# Reading the interface between an antibody and dihydrodiol dehydrogenase

The target is dihydrodiol dehydrogenase from Pseudomonadota, possibly just one domain of it. Its site combines strands with nearby loops, and the binder is an antibody Fv, made of heavy and light variable domains.

Target sequence: MSGETTTPITELAAPFGQEIQLHDVALEDGVKMMRVRIRERSRFTVFDIDPATAKAWGHAMTAWAEATGTLTGMFEDTQND

Starting design: VH: EVQLVQSGAEVKKPGASVKVSCKASGYTFTRYWMYWVRQAPGQGLEWIGEIFPGNGSTNFNEKFKSRATLTVDTSTSTAYLELSSLRSEDTAVYYCARRPVRYYWGQGTLVTVSS VL: DIQMTQSPSSLSASVGDRVTITCKASQNIDFDLAWFQQKPGKAPKGLIRSASLLSSGVPSRFSGSGSGTDFTLTISSLQPEDFATYYCQQIESDYDTFGQGTKVEIK

Computed backbone of the complex, before any changes:
């Protein structure tokens, strides 16, 4: 543990029963990571990404979503609170 | 607006079964877990189980697993709890609730089990 | 099974008081904890999810903190509409469990 500080950022509900949890992780040397924790009932997949990876993923995800279907209103308030 | 509207109060005798309905509106029914909770008079909340309407997957509190059945009808966006072999200690208000991310609760259904 | 223990079971407080309610898990549940408010004759209402994320429409006087096994709900300045019973719930395992509840009463 030694200097790691973790705080929740948000939760997202994926369409097939998974929950995506994002946490802010501050390591003892001041390095920041985003922890991605994907819940499938009681099974979890957990990994950390750096700011550069998070930025690249966020951009790609946003571009895909805007091009594909958010304009139709096909999805409800599933992604944030 | 997300709403969960439950069926009306029931009075049952010991040994009978009850089936409570929970009609969902205002969201994509198959995308979220629906769980069931009960509350006996003057008592706290007790989790019964949950169902994912998208594929029918269920989890149960072991206490209820042999007597509880959770089903859904996706064509009507309705979830059902059936509890069999009722006893007087099953007298409670039964709630449906949606999760994650935002929690929405039905209004509750009083089930009274008495001779 | 993960057991959730709330403290206190009840408390008396005045309008304007700072109220603190704790919830302890029997094992590590990360941030998988929600807080609910319930008034007599009504269904529970979600206040906080993921231990600290405030739900939409919930007043900012409510806050949550903690991770792992020790969690706290705080009401910074109690209002008349806040007299209710509060429950925590863990959702880490396949078997959800609630704390036994904390009744907040007017002094």
């Amino acid at each position: 543990m030694s200097g790691e500080t973790t705080t929740p950022i948000t939760e997202l509900a994926a369409p097939f029963g998974q929950e995506i949890q994002l946490h802010d992780v501050a390591l003892e040397d001041g390095v920041k990571m985003m922890r991605v924790r994907i819940r499938e009932r009681s099974r979890f997949t957990v990994f950390d990404i750096d700011p550069a990876t998070a930025k690249a993923w966020g951009h790609a995800m946003t571009a895909w979503a805007e091009a594909t279907g958010t304009l139709t209103g096909m999805f409800e308030d599933t992604q944030n609170d | 607006e997300v709403q969960l509207v439950q069926s009306g109060a029931e009075v049952k005798k010991p040994g009978a079964s009850v089936k409570v309905s929970c009609k969902a509106s205002g969201y994509t029914f198959t995308r979220y877990w629906m769980y069931w909770v009960r509350q006996a008079p003057g008592q706290g909340l007790e989790w019964i189980g949950e169902i994912f309407p998208g594929n029918g997957s269920t989890n149960f509190n072991e206490k209820f697993k042999s007597r509880a059945t959770l089903t859904v009808d996706t064509s009507t966006s309705t979830a059902y709890l059936e509890l069999s072999s009722l006893r007087s200690e099953d007298t409670a208000v039964y709630y449906c609730a949606r999760r994650p991310v935002r929690y929405y609760w039905g209004q509750g259904t009083l089930v009274t089990v008495s001779s | 099974d993960i057991q959730m223990t709330q403290s206190p079971s009840s408390l008396s407080a005045s309008v304007g008081d700072r109220v603190t309610i704790t919830c302890k898990a029997s094992q590590n549940i990360d941030f998988d904890l929600a807080w609910f408010q319930q008034k007599p004759g009504k269904a529970p209402k979600g206040l906080i999810r993921s231990a600290s994320l405030l739900s939409s429409g919930v007043p900012s006087r409510f806050s949550g903190s903690g991770s792992g096994t020790d969690f706290t709900l705080t009401i910074s300045s109690l209002q008349p509409e806040d007299f209710a019973t509060y429950y925590c719930q863990q959702i880490e395992s396949d078997y959800d469990t609630f704390g036994q509840g904390t009744k907040v009463e007017i002094k």

Every structure and binding outcome here is a computational prediction, and none comes from an experiment. Residues are numbered sequentially along each chain. Binder residues are marked heavy or light, and each trial is built on, and compared with, the best design so far.

## Light E92Y/D96H

What happens when CDR-L3 trades two acids for aromatic rings? The result is a better predicted binder, and both mutations are kept. Light Tyr92 gives up the glutamate's salt bridge to target Arg37 but still lies against target Phe44. Light His96 hydrogen-bonds to target Arg39, where the aspartate had no steady partner. Either change could account for the gain.

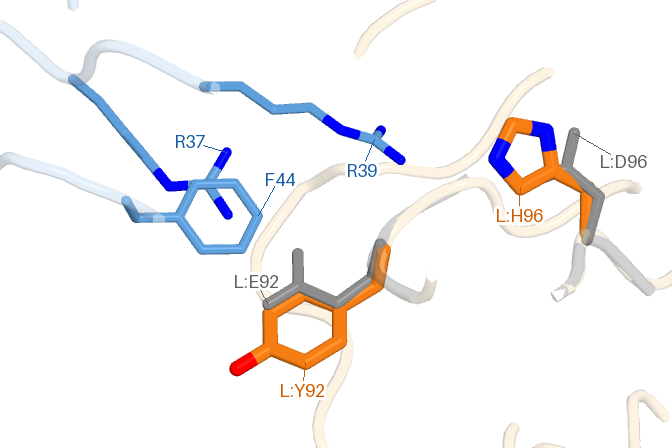
Light E92Y/D96H beside target Arg37, Arg39 and Phe44, with old side chains gray, new ones orange and target residues blue. Throughout, dashed lines are the polar contacts of just the one model drawn; only those that persist from model to model count as bonds in the text.

## Heavy F52H/P100D

How do a histidine in CDR-H2 and an aspartate in CDR-H3 fare? They bring a large predicted loss. Heavy His52 preserves the phenylalanine's contact with target Phe16 and Gly17, adding a hydrogen bond to the latter's backbone. Heavy Asp100, however, loses the proline's contact with target Glu19. An acid may be unwelcome near that glutamate, and removing proline may loosen the loop.

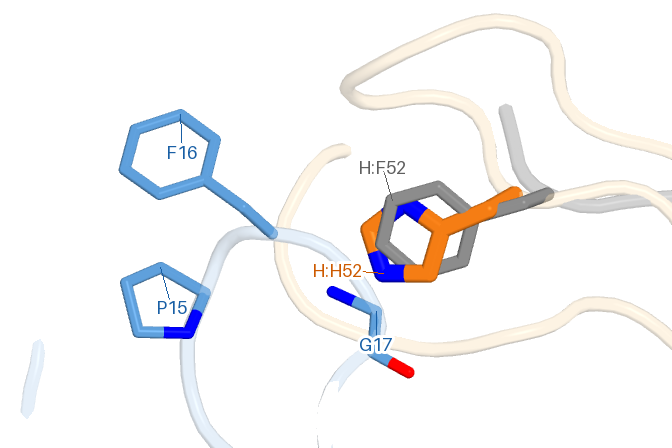
Heavy F52H with target Pro15, Phe16 and Gly17.

## Heavy S57L and light D32G

What comes of leucine in CDR-H2 and glycine in CDR-L1? Binding is predicted to be greatly impaired. Heavy Leu57 only grazes target Arg41, as the serine did. Light Gly32 forfeits the aspartate's hydrogen bond to target Gln21 and salt bridge to target Arg37, making it the likelier cause.

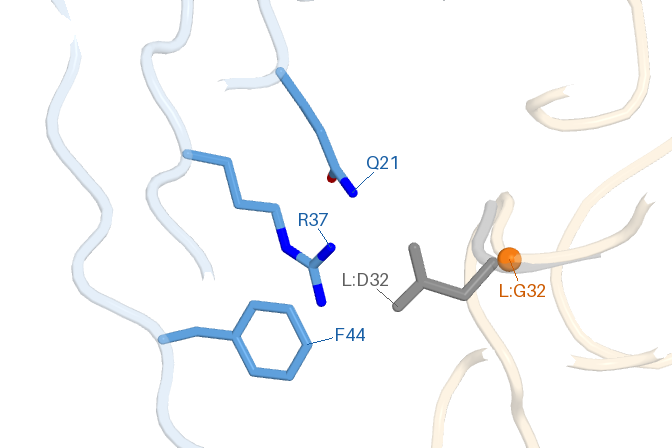
Light D32G with target Gln21, Arg37 and Phe44.

## Heavy R31K and light H96E

Suppose CDR-H1 swaps arginine for lysine while CDR-L3 takes a glutamate? This is a much poorer predicted binder. Heavy Lys31 still meets target Pro15 but lacks the arginine's hydrogen bond to the backbone of target Ala13. Light Glu96 loses the histidine's bond to target Arg39 and scarcely reaches it. A suitable charge seems insufficient without suitable geometry.

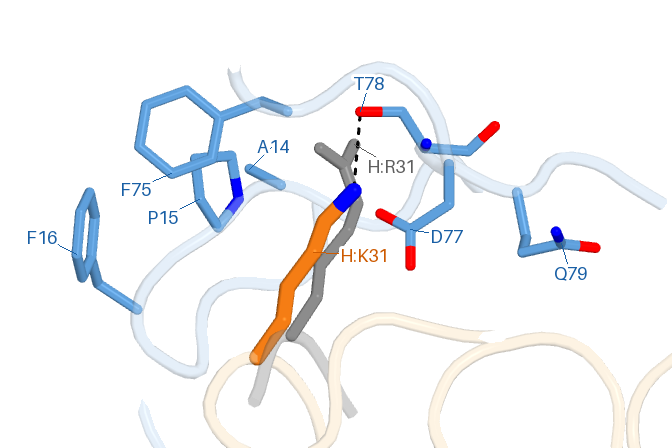
Heavy R31K with target Ala14, Pro15, Phe16 and nearby residues including Thr78.

## Heavy R102Q and light I91Y

What do glutamine in CDR-H3 and tyrosine in CDR-L3 do? Together they are predicted to improve binding, and both carry forward. Light Tyr91 retains the isoleucine's backbone bond to target Arg39, and its hydroxyl can hydrogen-bond to target Glu11. Heavy Gln102 drops the arginine's contact with target Asp81 and just brushes target Asn80. The new bond is a plausible source of the gain, though it is not tested alone.

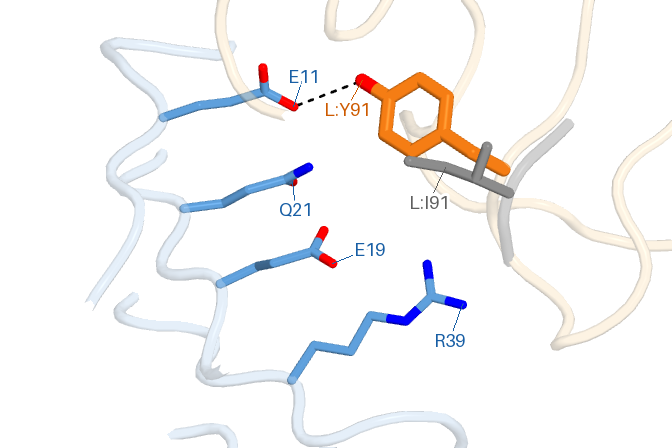
Light I91Y with target Glu11, Glu19, Gln21 and Arg39.

## Heavy Y32D and light Y92R

What if tyrosines in CDR-H1 and CDR-L3 become charged residues? The predicted loss is large. Heavy Asp32 loses the tyrosine's contact with target Ala13 and its bond to the backbone of target Thr78. Light Arg92 leaves target Phe44, loses a backbone bond to target Arg39 and brings positive charge close to target Arg37. Lost packing and repulsion probably both contribute.

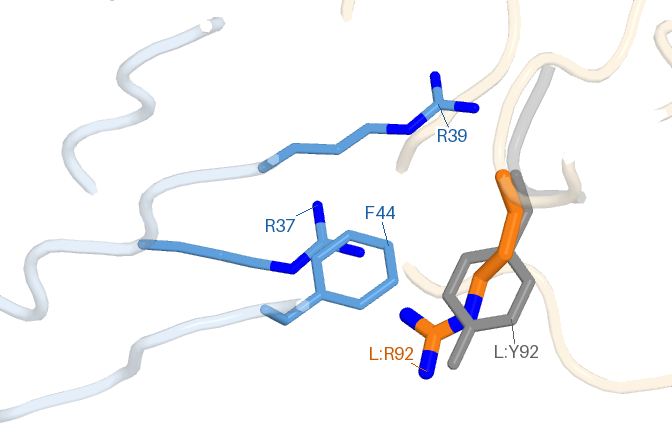
Light Y92R with target Arg37, Arg39 and Phe44.

## Heavy N55T/S57D

How does CDR-H2 respond to threonine and aspartate? Predicted binding is about the same, so neither is adopted. Heavy residue 55 has no steady contact in either form. Heavy Asp57 replaces the serine's hydrogen bond to target Arg41 with a salt bridge, while heavy Tyr32 loses its contacts. A new ion pair need not yield a net gain.

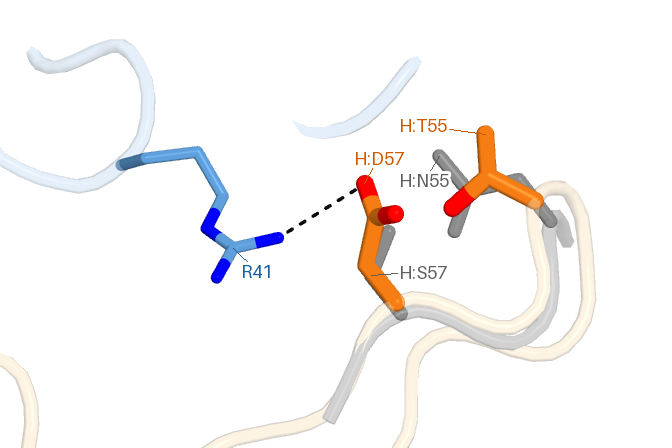
Heavy N55T/S57D with target Arg41.

## Heavy R98Q and light H96W

What follows from glutamine in CDR-H3 and tryptophan in CDR-L3? The pair makes a poorer predicted binder. Heavy Gln98 reaches target Phe75, where the arginine had no steady contact, and light Trp96 loses the histidine's by now faint contact with target Arg39. The binder shifts, and heavy Ser57 and Thr58 lose their bonds to target Arg41. These positions may matter by shaping the loops.

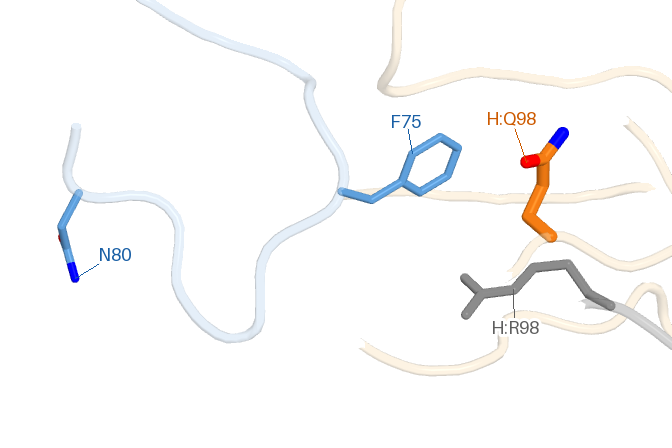
Heavy R98Q with target Phe75 and Asn80.

## Heavy R98M/Y104R

What is the effect of methionine and arginine at the ends of CDR-H3? Predicted binding hardly changes, and the mutations are set aside. Heavy Met98, like the arginine before it, has no lasting target contact. Heavy Arg104 loses only the tyrosine's glancing contact with target Asn80 and Asp81, so little seems to be at stake.

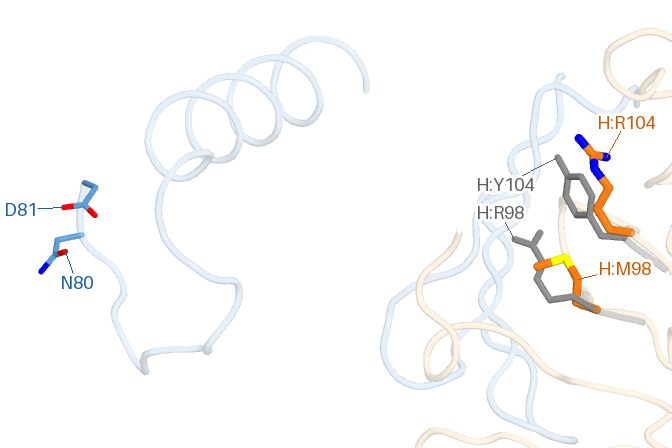
Heavy R98M/Y104R with target Asn80 and Asp81.

## Heavy F52H and light D30E/Y91I

What if histidine in CDR-H2 joins glutamate in CDR-L1 and the original isoleucine in CDR-L3? The combination is predicted to impair binding. Heavy His52 maintains contact with target Phe16 and Gly17, and light Glu30 preserves the salt bridge to target Arg37. Light Ile91 cannot make the tyrosine's hydrogen bond to target Glu11, a likely cost, although the histidine may share the blame.

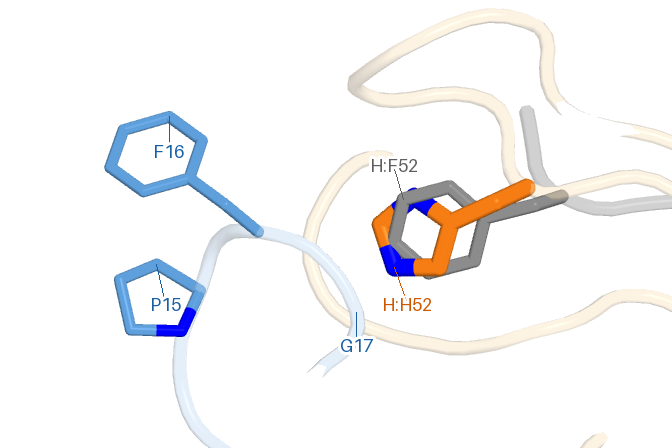
Heavy F52H with target Pro15, Phe16 and Gly17.

## Heavy T28N and light D30E/S50N

How do asparagines in CDR-H1 and CDR-L2 fare alongside glutamate in CDR-L1? They give a predicted gain, and all three are retained. Light Asn50 trades the serine's hydrogen bond to target Glu11 for one to target His23, and touches target Gln21 as well as Pro8 and Glu11. Light Glu30 still pairs with target Arg37, while heavy Asn28 loses the threonine's bond to target Glu76. The longer reach at light 50 may explain the gain.

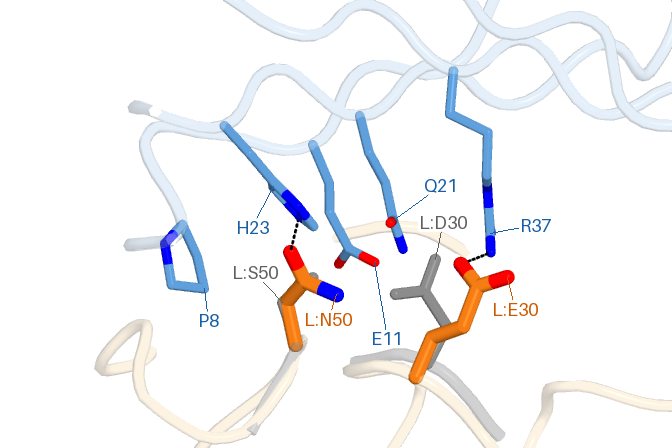
Light D30E/S50N with target Pro8, Glu11, Gln21, His23 and Arg37.

## Light E30A/F31D/S56M

What happens if the acid in CDR-L1 moves along one place and CDR-L2 takes a methionine? Predicted binding suffers a large loss. Light Ala30 cannot form the salt bridge to target Arg37. Light Asp31 hydrogen-bonds to target His23 but abandons target Thr6 and Pro8, which the phenylalanine covered. Light Met56 loses only a faint contact with target Asp81, so the CDR-L1 changes probably dominate.

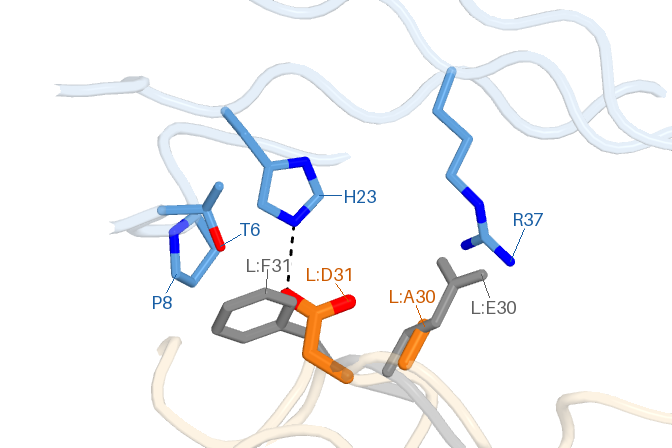
Light E30A/F31D with target Thr6, Pro8, His23 and Arg37.

## Heavy T30N/S57F and light D94T

What about asparagine in CDR-H1, phenylalanine in CDR-H2 and threonine in CDR-L3? There is no clear predicted change, and none is kept. Heavy residue 30 skims target Pro15 either way. Heavy Phe57 rests against target Arg41 instead of hydrogen-bonding to it. Light Thr94 exchanges a salt bridge to target Arg39 for contact with target Ser42, while light Asp32 pairs with that arginine, perhaps compensating.

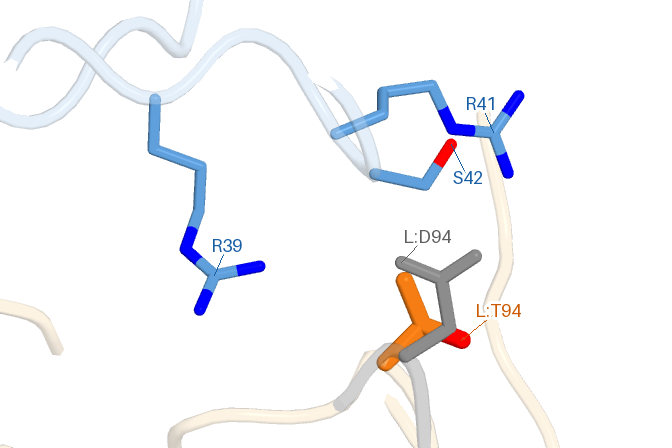
Light D94T with target Arg39, Arg41 and Ser42.

## Heavy N55T and light N50S/Y91T

How does the design respond to threonines in CDR-H2 and CDR-L3, with serine restored in CDR-L2? It becomes a poorer predicted binder. Heavy Thr55 again has no steady partner. Light Ser50 bonds to target Glu11 but loses the asparagine's contacts with target Pro8, Gln21 and His23. Light Thr91 keeps its backbone bond to target Arg39 and loses the bond to target Glu11. Both light side chains seem too short.

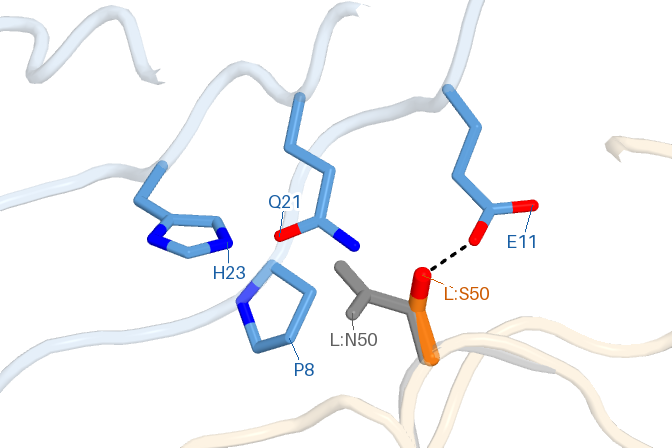
Light N50S with target Pro8, Glu11, Gln21 and His23.

## Heavy S57R and light Y91R

What do arginines in CDR-H2 and CDR-L3 bring? They are predicted to impair binding severely. Light Arg91 turns the tyrosine's hydrogen bond to target Glu11 into a salt bridge, but light Asn50 loses its bond to target His23. Heavy Arg57 replaces a hydrogen bond to target Arg41 with a close approach of like charges. That repulsion would fit the apparent tolerance of aspartate and phenylalanine there.

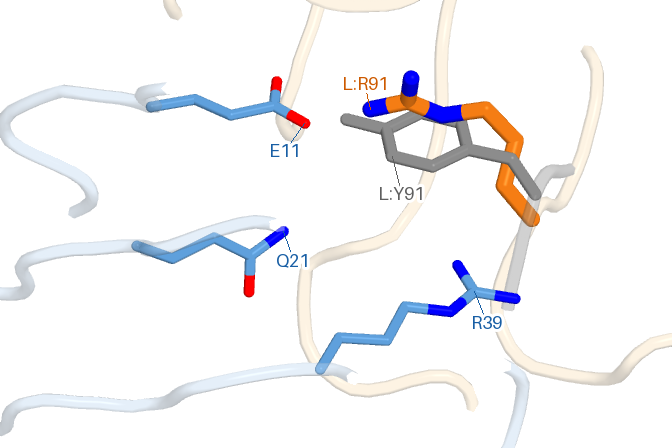
Light Y91R with target Glu11, Gln21 and Arg39.

## Heavy F52L/V101K

What results from leucine in CDR-H2 and lysine in CDR-H3? The outcome is a predicted loss. Heavy Leu52 meets target Phe16 and Gly17, as the phenylalanine did. Heavy Lys101 leaves the valine's place against target Glu11 and Leu12 to bond with target Gln79 and Asp81. Polar links to the possibly mobile tail may not repay lost packing on the strand.

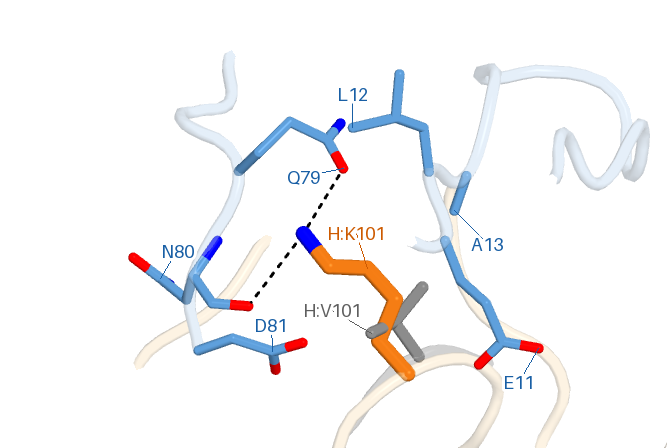
Heavy V101K with target Glu11, Leu12, Ala13, Gln79, Asn80 and Asp81.

## Heavy Y32H and light L53T

What if CDR-H1 takes a histidine and CDR-L2 a threonine? The design is a far poorer predicted binder. Heavy His32 hardly reaches target Ala13 and loses the bond to the backbone of target Thr78. Light Thr53 gives up the leucine's close fit along target Pro8, Ile9 and Thr10, and light Phe31 slips off target Thr6 and Pro8. Smaller, more polar side chains apparently cover this stretch poorly.

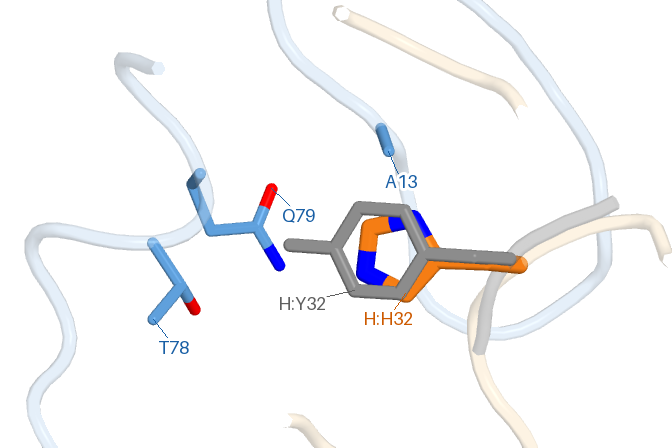
Heavy Y32H with target Ala13, Thr78 and Gln79.

## Heavy S57R and light L53R/D94L

How do arginines in CDR-H2 and CDR-L2 fare with leucine in CDR-L3? A large predicted loss follows. Heavy Arg57 again crowds the like charge of target Arg41. Light Arg53 keeps contact with target Pro8 and bonds to the backbone of target Ile9 and to Asp81, but loses the leucine's broader packing. Light Leu94 swaps a salt bridge to target Arg39 for contact with target Arg41 and Ser42. Repulsion is again a suspect, though not isolated.

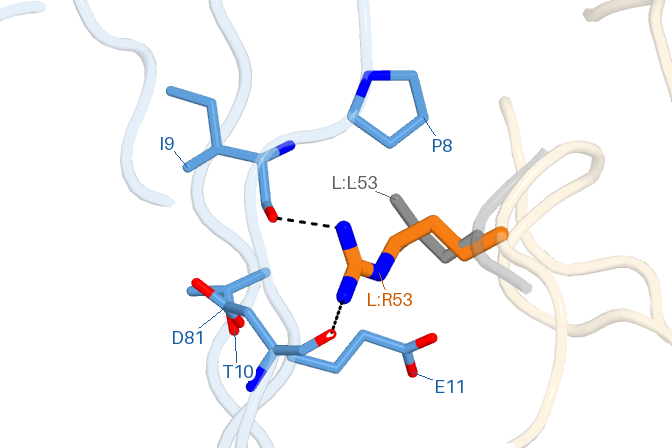
Light L53R with target Pro8, Ile9, Thr10, Glu11 and Asp81.

## What this target wants

The best design overall combines heavy T28N/R102Q with light D30E/S50N/I91Y/E92Y/D96H. It is a far better predicted binder than the start, with a confidently modelled interface.

Final design: VH: EVQLVQSGAEVKKPGASVKVSCKASGYNFTRYWMYWVRQAPGQGLEWIGEIFPGNGSTNFNEKFKSRATLTVDTSTSTAYLELSSLRSEDTAVYYCARRPVQYYWGQGTLVTVSS VL: DIQMTQSPSSLSASVGDRVTITCKASQNIEFDLAWFQQKPGKAPKGLIRNASLLSSGVPSRFSGSGSGTDFTLTISSLQPEDFATYYCQQYYSDYHTFGQGTKVEIK

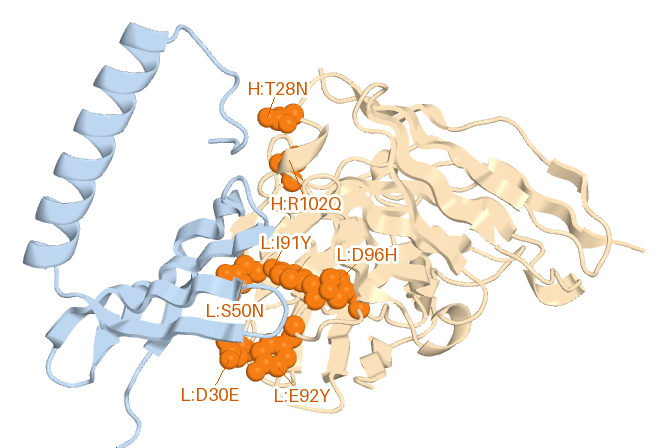
The final complex, with the target pale blue, the binder pale orange and side chains that differ from the start as orange spheres.

Because mutations came in groups, preferences at single positions are inferences. Along the target strand from Thr6 to Ala13, the predictions favor close packing by light Phe31, light Leu53, heavy Val101 and heavy Tyr32. Beside it, they favor heavy Arg31 bonding to the backbone of target Ala13, and heavy Phe52 against target Phe16 and Gly17.

The polar part of the site seems to reward reach and placement. The predictions favor light Tyr91 bonding to target Glu11, light Asn50 bonding to target His23, and acids at light 30 and 32 facing target Arg37. Light Tyr92 lies against target Phe44, while the CDR-L3 backbone holds target Arg39.

They disfavor positive charge at heavy 57 or light 92, next to the target's arginines, and an acid replacing heavy Pro100 near target Glu19. They also disfavor shrinking the side chains that cover the strand, or trading that packing for salt bridges to the target's tail.